# Side-chain swaps in a minibinder against 2-iminobutanoate/2-iminopropanoate deaminase

The starting design is a 94-residue minibinder that lays its β-strands against strands and loops of its target, 2-iminobutanoate/2-iminopropanoate deaminase.

Target sequence: MSSIIRKVISTSKAPAAIGAYSQAVLVDRTIYVSGQIGMDPSSGQLVPGGVAEEAKQALKNLGEILKAAGCDFTNVVKTTVLLADINDFGTVNEIYKTWKSN

Starting binder: SEVLASGSETVTLSGNNGLAYLKRTLELERDGNITTLNETVEFYDKDDNKVATASLVAAIDDKGEVVIDKGKLDAKDVKLVYILFAVVRLDDSS

Modelled complex:
């Protein structure tokens, strides 16, 4: 039990990062996904259309990172969503539920 | 305690919601049987003013259980969705 397995998870289908941890890092049996925002990986820009479109893109980016790790949403044990405006919670929550169902 | 991963990056943004770039710092640290992710993201406008800060502290024990989960997004004059994820898996060797 003295060895720690560390692996950088990356994919060109999620926003590119500099350094070993920017998309996700696998340590032992746990993958730590860096926070995702609504950035289009092909343009490097935040998507237009407001909070709903940003949430959709951020979840798409998470999905690509999971795929690169050989996983999918069923392996996710915890997500944390942070909002500047709590009145957007209902909108973001419905988008998250739809993403998990697909 | 042992630092398992750390680093920082600057990411250019579109600016179409008052955000021009962000600076992200992440540290993954193990102390005993607890592994802690500490992530901070600072959002800046085109004039280099910090207009939002997001932070997450998440700690996972050696059984894969979340024992600490604290997050905060402080944003001023901007509307932002920022999704922070801590993904916990058991990787079966087969």
């Amino acid at each position: 039990m003295s060895s720690i397995i560390r692996k950088v998870i990356s994919t060109s289908k999620a926003p590119a990062a500099i350094g070993a941890y920017s998309q996700a890092v696998l340590v032992d049996r746990t993958i730590y996904v860096s926070g995702q925002i609504g950035m289009d990986p092909s343009s490097g820009q935040l998507v237009p259309g407001g909070v709903a479109e940003e949430a959709k893109q951020a979840l798409k980016n998470l999905g690509e990172i999971l795929k690169a790790a050989g996983c999918d949403f069923t392996n996710v044990v915890k997500t944390t969503v942070l909002l500047a405006d709590i009145n957007d919670f209902g909108t973001v929550n419905e988008i998250y539920k739809t993403w998990k169902s697909n | 305690s042992e630092v398992l991963a750390s680093g920082s990056e600057t990411v250019t943004l579109s600016g179409n919601n008052g955000l021009a770039y962000l600076k992200r710092t992440l540290e993954l640290e193990r102390d005993g049987n607890i592994t802690t992710l500490n992530e901070t993201v600072e959002f800046y406008d085109k004039d280099d003013n910090k207009v939002a800060t997001a932070s997450l502290v998440a700690a996972i024990d050696d059984k894969g259980e979340v024992v600490i989960d604290k997050g905060k997004l402080d944003a001023k004059d901007v509307k932002l969705v920022y999704i922070l994820f801590a993904v916990v898996r058991l990787d079966d060797s087969s």

Binder L26, L28 and I60 form a nonpolar patch over target Y21, V27 and Y32, while binder L73 rests on target L82, L83 and A84. Salt bridges join binder E2, R30 and D69 to target R6, D28 and K78, respectively. Every structure and binding outcome here is computed, and none comes from measurement.

## 1. N16M

N16M in the binder is expected to leave affinity for the target intact. The loop asparagine only grazes target L46, whereas methionine lies against target Q45 and makes a backbone hydrogen bond with it. The added contact brings no evident benefit, and the starting design is retained.

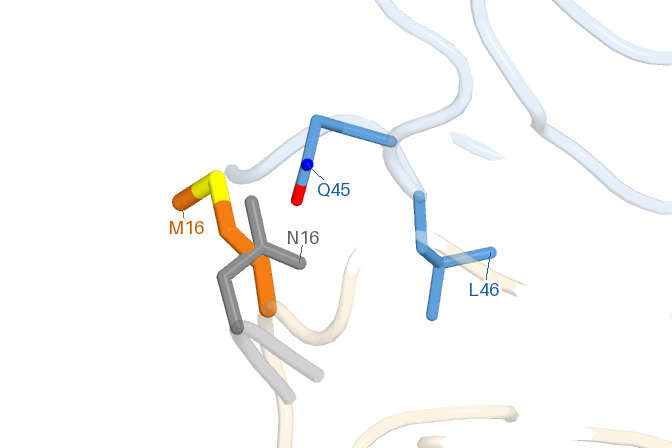
N16M near target Q45 and L46, with the old binder overlaid on the new pose, the old side chain gray, the new one orange and target residues blue. Throughout, dashed lines are the polar contacts of just the one model drawn; the description keeps to bonds found in a majority of the models.

## 2. L84I

If L84I is introduced into the binder, binding is predicted to improve. Leucine in strand 6 only skims the target. Isoleucine pairs its backbone with target Q36 and packs against target T79, V81 and Y96, while binder V87 gains contact with target V77. The benefit probably comes from closer seating of the strand against this largely nonpolar surface. This becomes the best design so far.

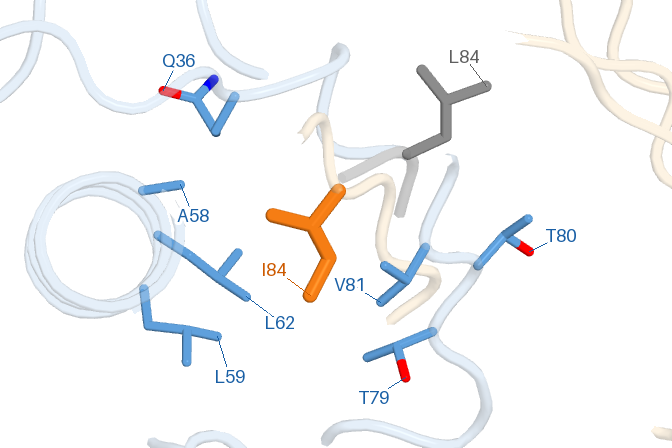
L84I among target Q36, T79, V81 and their neighbors.

## 3. I83H

With I83H, predicted binding goes down. Isoleucine in strand 6 fits against target G35, I37 and L82. Histidine keeps the backbone hydrogen bond to target L82 but loses that packing, and binder I84 comes away from target V81 and Y96. A flat, polar ring seems poorly suited to this greasy patch, and the swap is dropped.

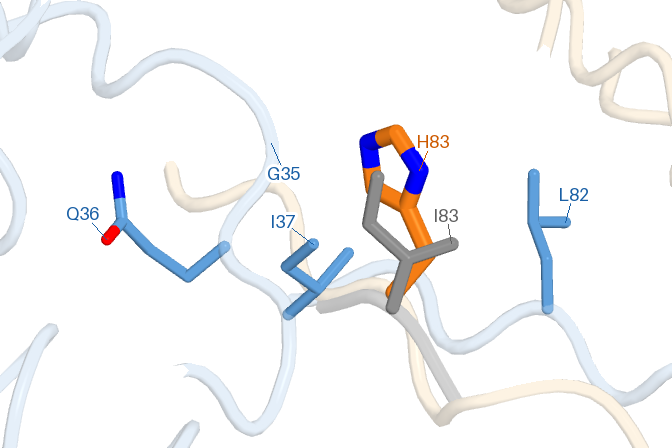
I83H beside target G35, Q36, I37 and L82.

## 4. L13R and V87E

L13R and V87E together are expected to lower affinity. In a binder loop, arginine gives up leucine's contact with target M39. In strand 6, glutamate preserves the backbone pairing and forms a salt bridge with target K78, but loses valine's packing against target V77. The salt bridge may not repay the lost nonpolar contacts, though either swap could be responsible. Neither is kept.

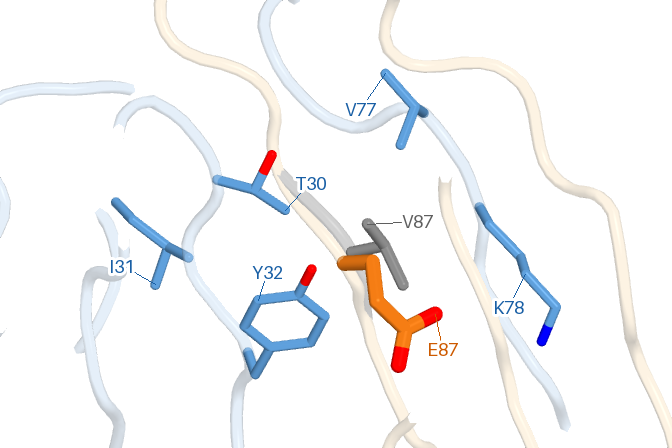
V87E with target Y32, V77 and K78.

## 5. V88N and D91Q

If V88N and D91Q are introduced, binding is predicted to weaken. Binder loop position 91 keeps its backbone hydrogen bond to target R29. In strand 6, asparagine occupies valine's place against target L66, N75 and V76, while binder Y82 loses target A55, A58 and V81. Burying an amide in mostly nonpolar surroundings is a plausible cost, although it is not tested alone. Both swaps are dropped.

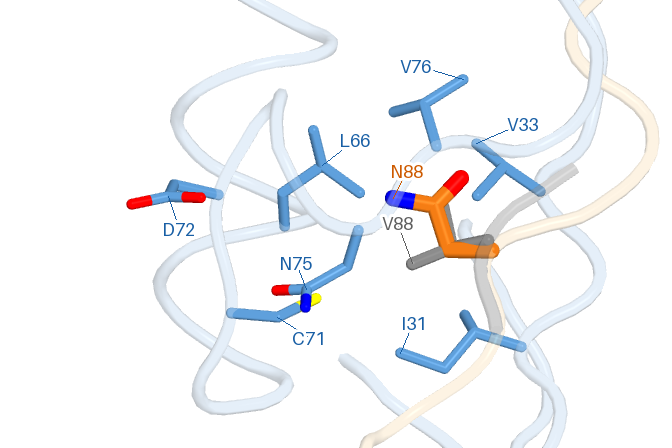
V88N among target I31, L66, N75 and V76.

## 6. E39R and I84E

For E39R with I84E, modelled binding goes down. In strand 3, arginine hydrogen-bonds to the target backbone at V33 instead of G35. Glutamate at binder position 84 loses the packing against target T79, V81 and Y96, and its backbone partner shifts from target Q36 to T80. A charge is probably unwelcome in this hydrophobic site, though E39R may contribute. The pair is discarded.

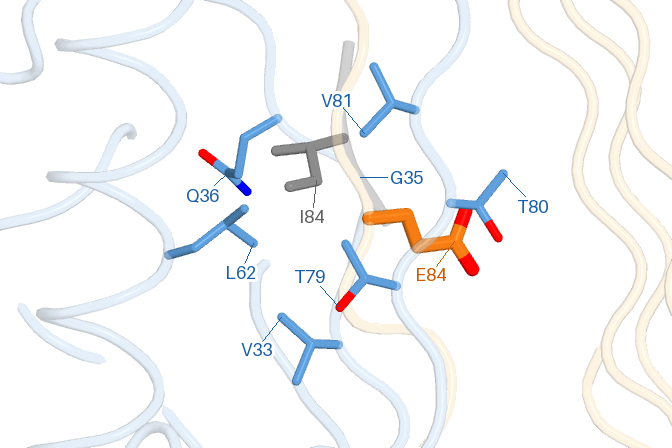
I84E near target G35, Q36, T79, T80 and V81.

## 7. L56D and V88D

L56D and V88D in the binder are expected to reduce affinity. Position 56 in strand 4 trades packing against target T80 for a salt bridge with target K78. Aspartate at binder position 88 loses valine's backbone pairing with target I31 and its contact with target L66, shifting toward target N75 and V77. Binder Y82 also loses packing, suggesting that the charges unsettle strand 6. Design 2 remains the best design so far.

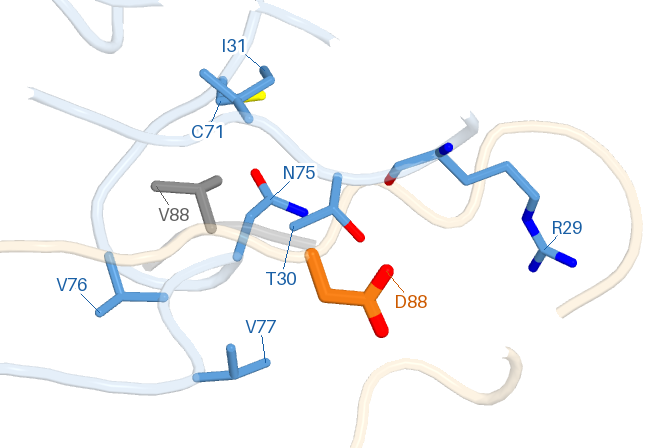
V88D with target I31, N75, V76 and V77.

## 8. L26E and L90K

If L26E and L90K are introduced, predicted binding stays about the same. Glutamate in strand 2 maintains contact with target Y21 and adds a hydrogen bond to target S34. Binder L90 nestles among target L26, R29, I31 and C71, whereas lysine in this loop merely brushes target R29. New polar contacts may offset that loss, or the loop packing may matter little. Neither swap is carried forward.

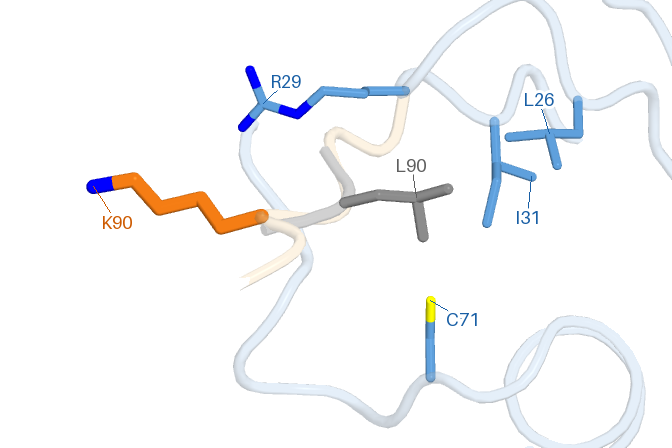
L90K beside target L26, R29, I31 and C71.

## 9. K79R and I84G

With K79R and I84G, computed binding falls. The loop arginine gains a salt bridge to target D88. Glycine, however, has no side chain to fill the space by target T79, V81 and Y96, and its backbone pairs with target T80 instead of Q36. The resemblance to design 6 points to position 84, although both designs include a second swap. The pair is dropped.

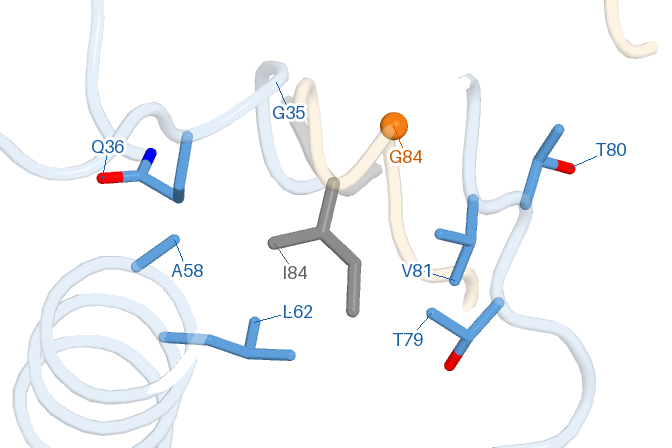
I84G near target Q36, T79, T80 and V81.

## 10. L37F and L80D

L37F and L80D in the binder are expected to raise affinity. In strand 3, phenylalanine packs against target Y32, which leucine scarcely reaches. The loop aspartate leaves target I37 and L46 for G50 and sits near the like charge of target D88. Elsewhere, binder E9 and N17 gain hydrogen bonds to target I18 and E54. Aromatic packing and these adjustments may outweigh the repulsion, but neither swap can be credited alone. Both enter the best design so far.

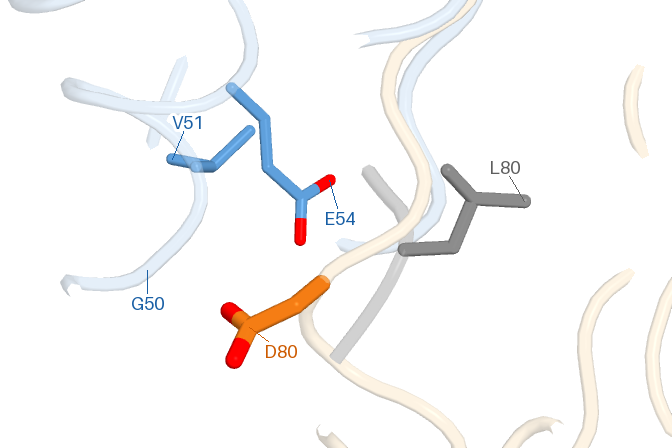
L80D near target G50, V51 and E54, with the old binder overlaid on the new pose.

## 11. Y82M and I84L

If Y82M and I84L are introduced, binding is expected to stay about the same. In strand 6, methionine touches target E54 and A55, replacing tyrosine's broader hydrophobic footprint. Leucine keeps the backbone bond to target Q36 and exchanges target Y96 for L59 and L62. Both replacements are nonpolar, which may explain the tolerance. Design 10 is retained.

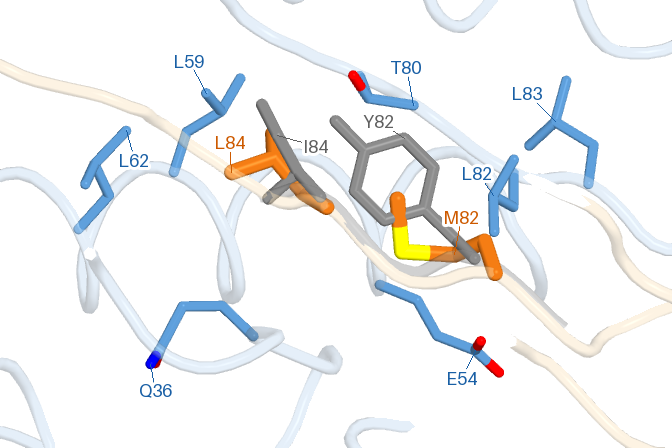
Y82M and I84L with target Q36, E54, L59 and L62.

## 12. L19F and I83M

For L19F with I83M, predicted binding goes down. Binder loop position 19 remains at the fringe of target L46. Methionine at binder position 83 keeps the backbone bond to target L82 but no longer packs against it, and binder A75 loses target A84. A compact, branched side chain may fit better at 83, but these modest changes do not clearly explain the result. Neither swap is kept.

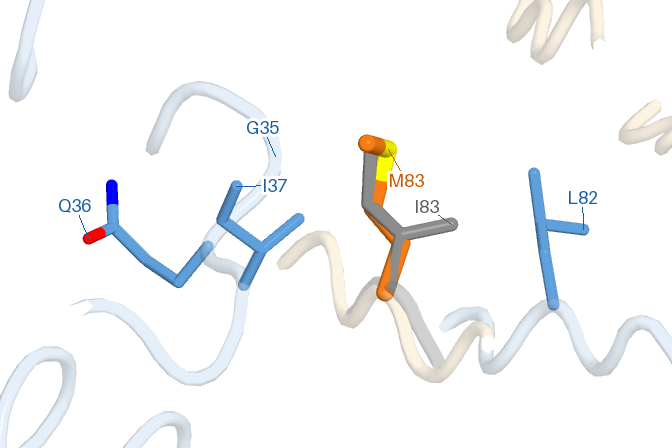
I83M beside target G35, I37 and L82.

## 13. L56Y and F85Y

L56Y and F85Y are expected to increase affinity for the target. Binder Y56 rests on target T80, as leucine does. In strand 6, Y85 keeps its backbone bond to target T80 while its packing shifts from that residue to target S34. Binder L28 gains target V25, and binder I83 loses packing against target L82. Tyrosine may suit this partly polar surface, though the contacts offer no clear cause. Both swaps join the best design so far.

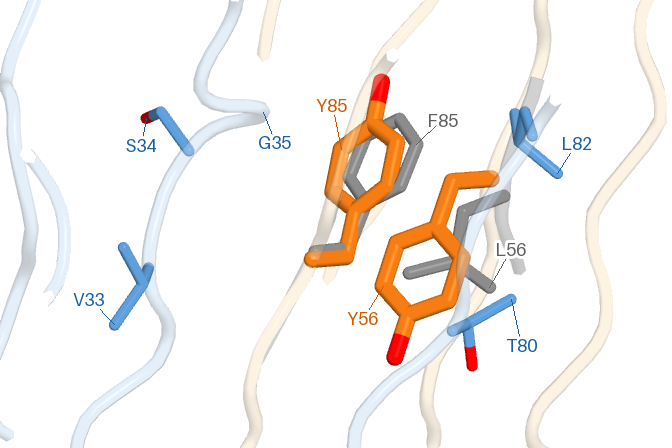
F85Y and L56Y with target S34, G35, T80 and L82.

## 14. L26M and I84L

If L26M and I84L are introduced, modelled binding holds about steady. Methionine in strand 2 preserves the contact with target Y21. Leucine again pairs with target Q36 and packs against target A58, L59, L62 and T79. In this setting, either leucine or isoleucine apparently seats strand 6. Design 13 is retained.

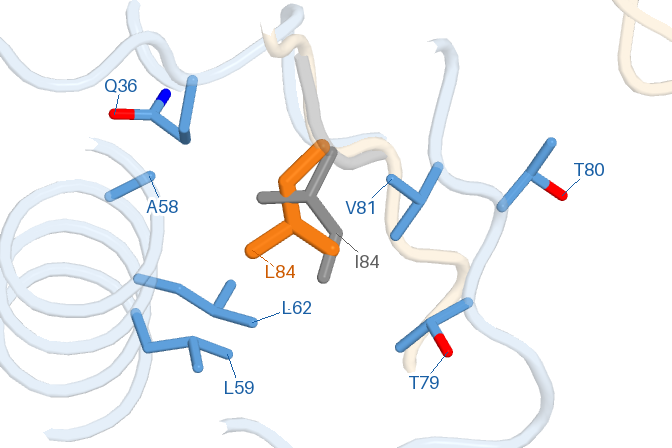
I84L among target Q36, A58, L59, L62 and T79.

## 15. A5I and I60V

With A5I and I60V, predicted binding stays put. Position 5 in binder strand 1 still touches target V25, and the smaller valine in strand 4 still reaches target T30 and Y32. Both sites seem to tolerate a change in nonpolar bulk. Neither swap is adopted.

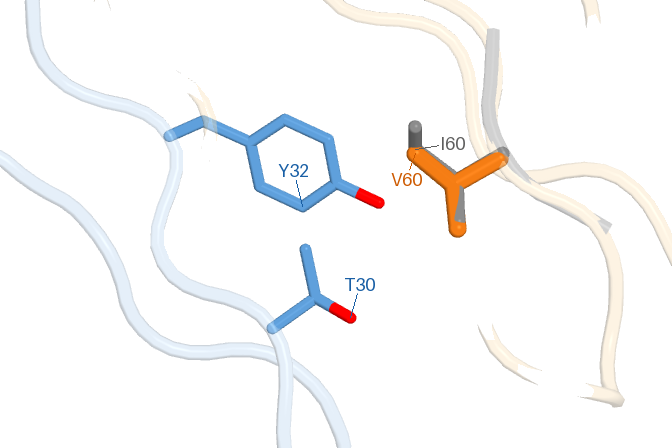
I60V beside target T30 and Y32.

## 16. A5I

A5I alone is expected to leave affinity intact. Isoleucine keeps alanine's contact with target V25 and also reaches target R6, without evident gain. This suggests that design 15 does not conceal large opposing effects. The swap is not kept.

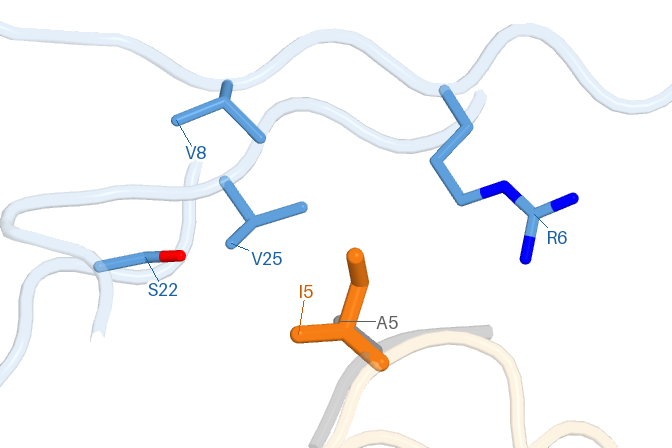
A5I near target R6, V8, S22 and V25.

## What the predictions favor

Design 13 is the best overall. It carries L37F, L56Y, L80D, L84I and F85Y, and its predicted binding is far better than that of the starting design, with a confidently modelled interface.

Final binder: SEVLASGSETVTLSGNNGLAYLKRTLELERDGNITTFNETVEFYDKDDNKVATASYVAAIDDKGEVVIDKGKLDAKDVKDVYIIYAVVRLDDSS

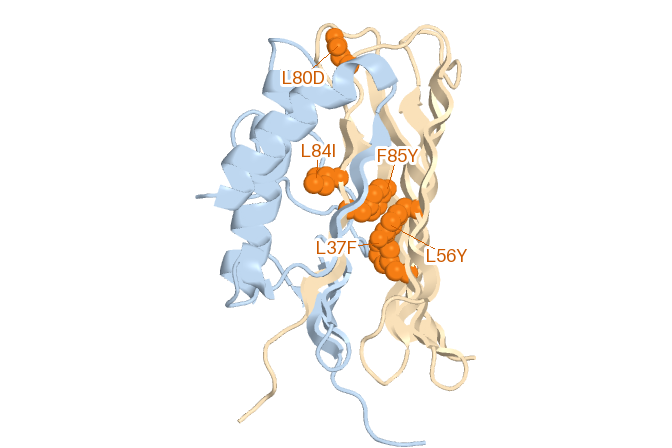
The final complex, with the target pale blue, the binder pale orange and side chains that differ from the start as orange spheres.

Binder strand 6 carries the modelled interface, pairing its backbone with target I31, V33 and Q36 on one side and the target stretch from N75 to L82 on the other. The predictions favor mostly hydrophobic side chains along it: tyrosine or possibly methionine at 82, isoleucine at 83, isoleucine at 84 (or leucine in the later designs), and valine at 87 and 88. They also favor phenylalanine at binder position 37 against target Y32, and tyrosines at 56 and 85 by target T80 and S34, although these gains come from paired swaps. Binder positions 5, 16, 26, 60 and 90 appear more forgiving.

The main things to avoid are polar or charged side chains at binder positions 83, 84, 87 and 88, and glycine at 84. Most of this evidence also comes from paired swaps, but every design with such a change is predicted to bind more weakly, even when it gains a salt bridge.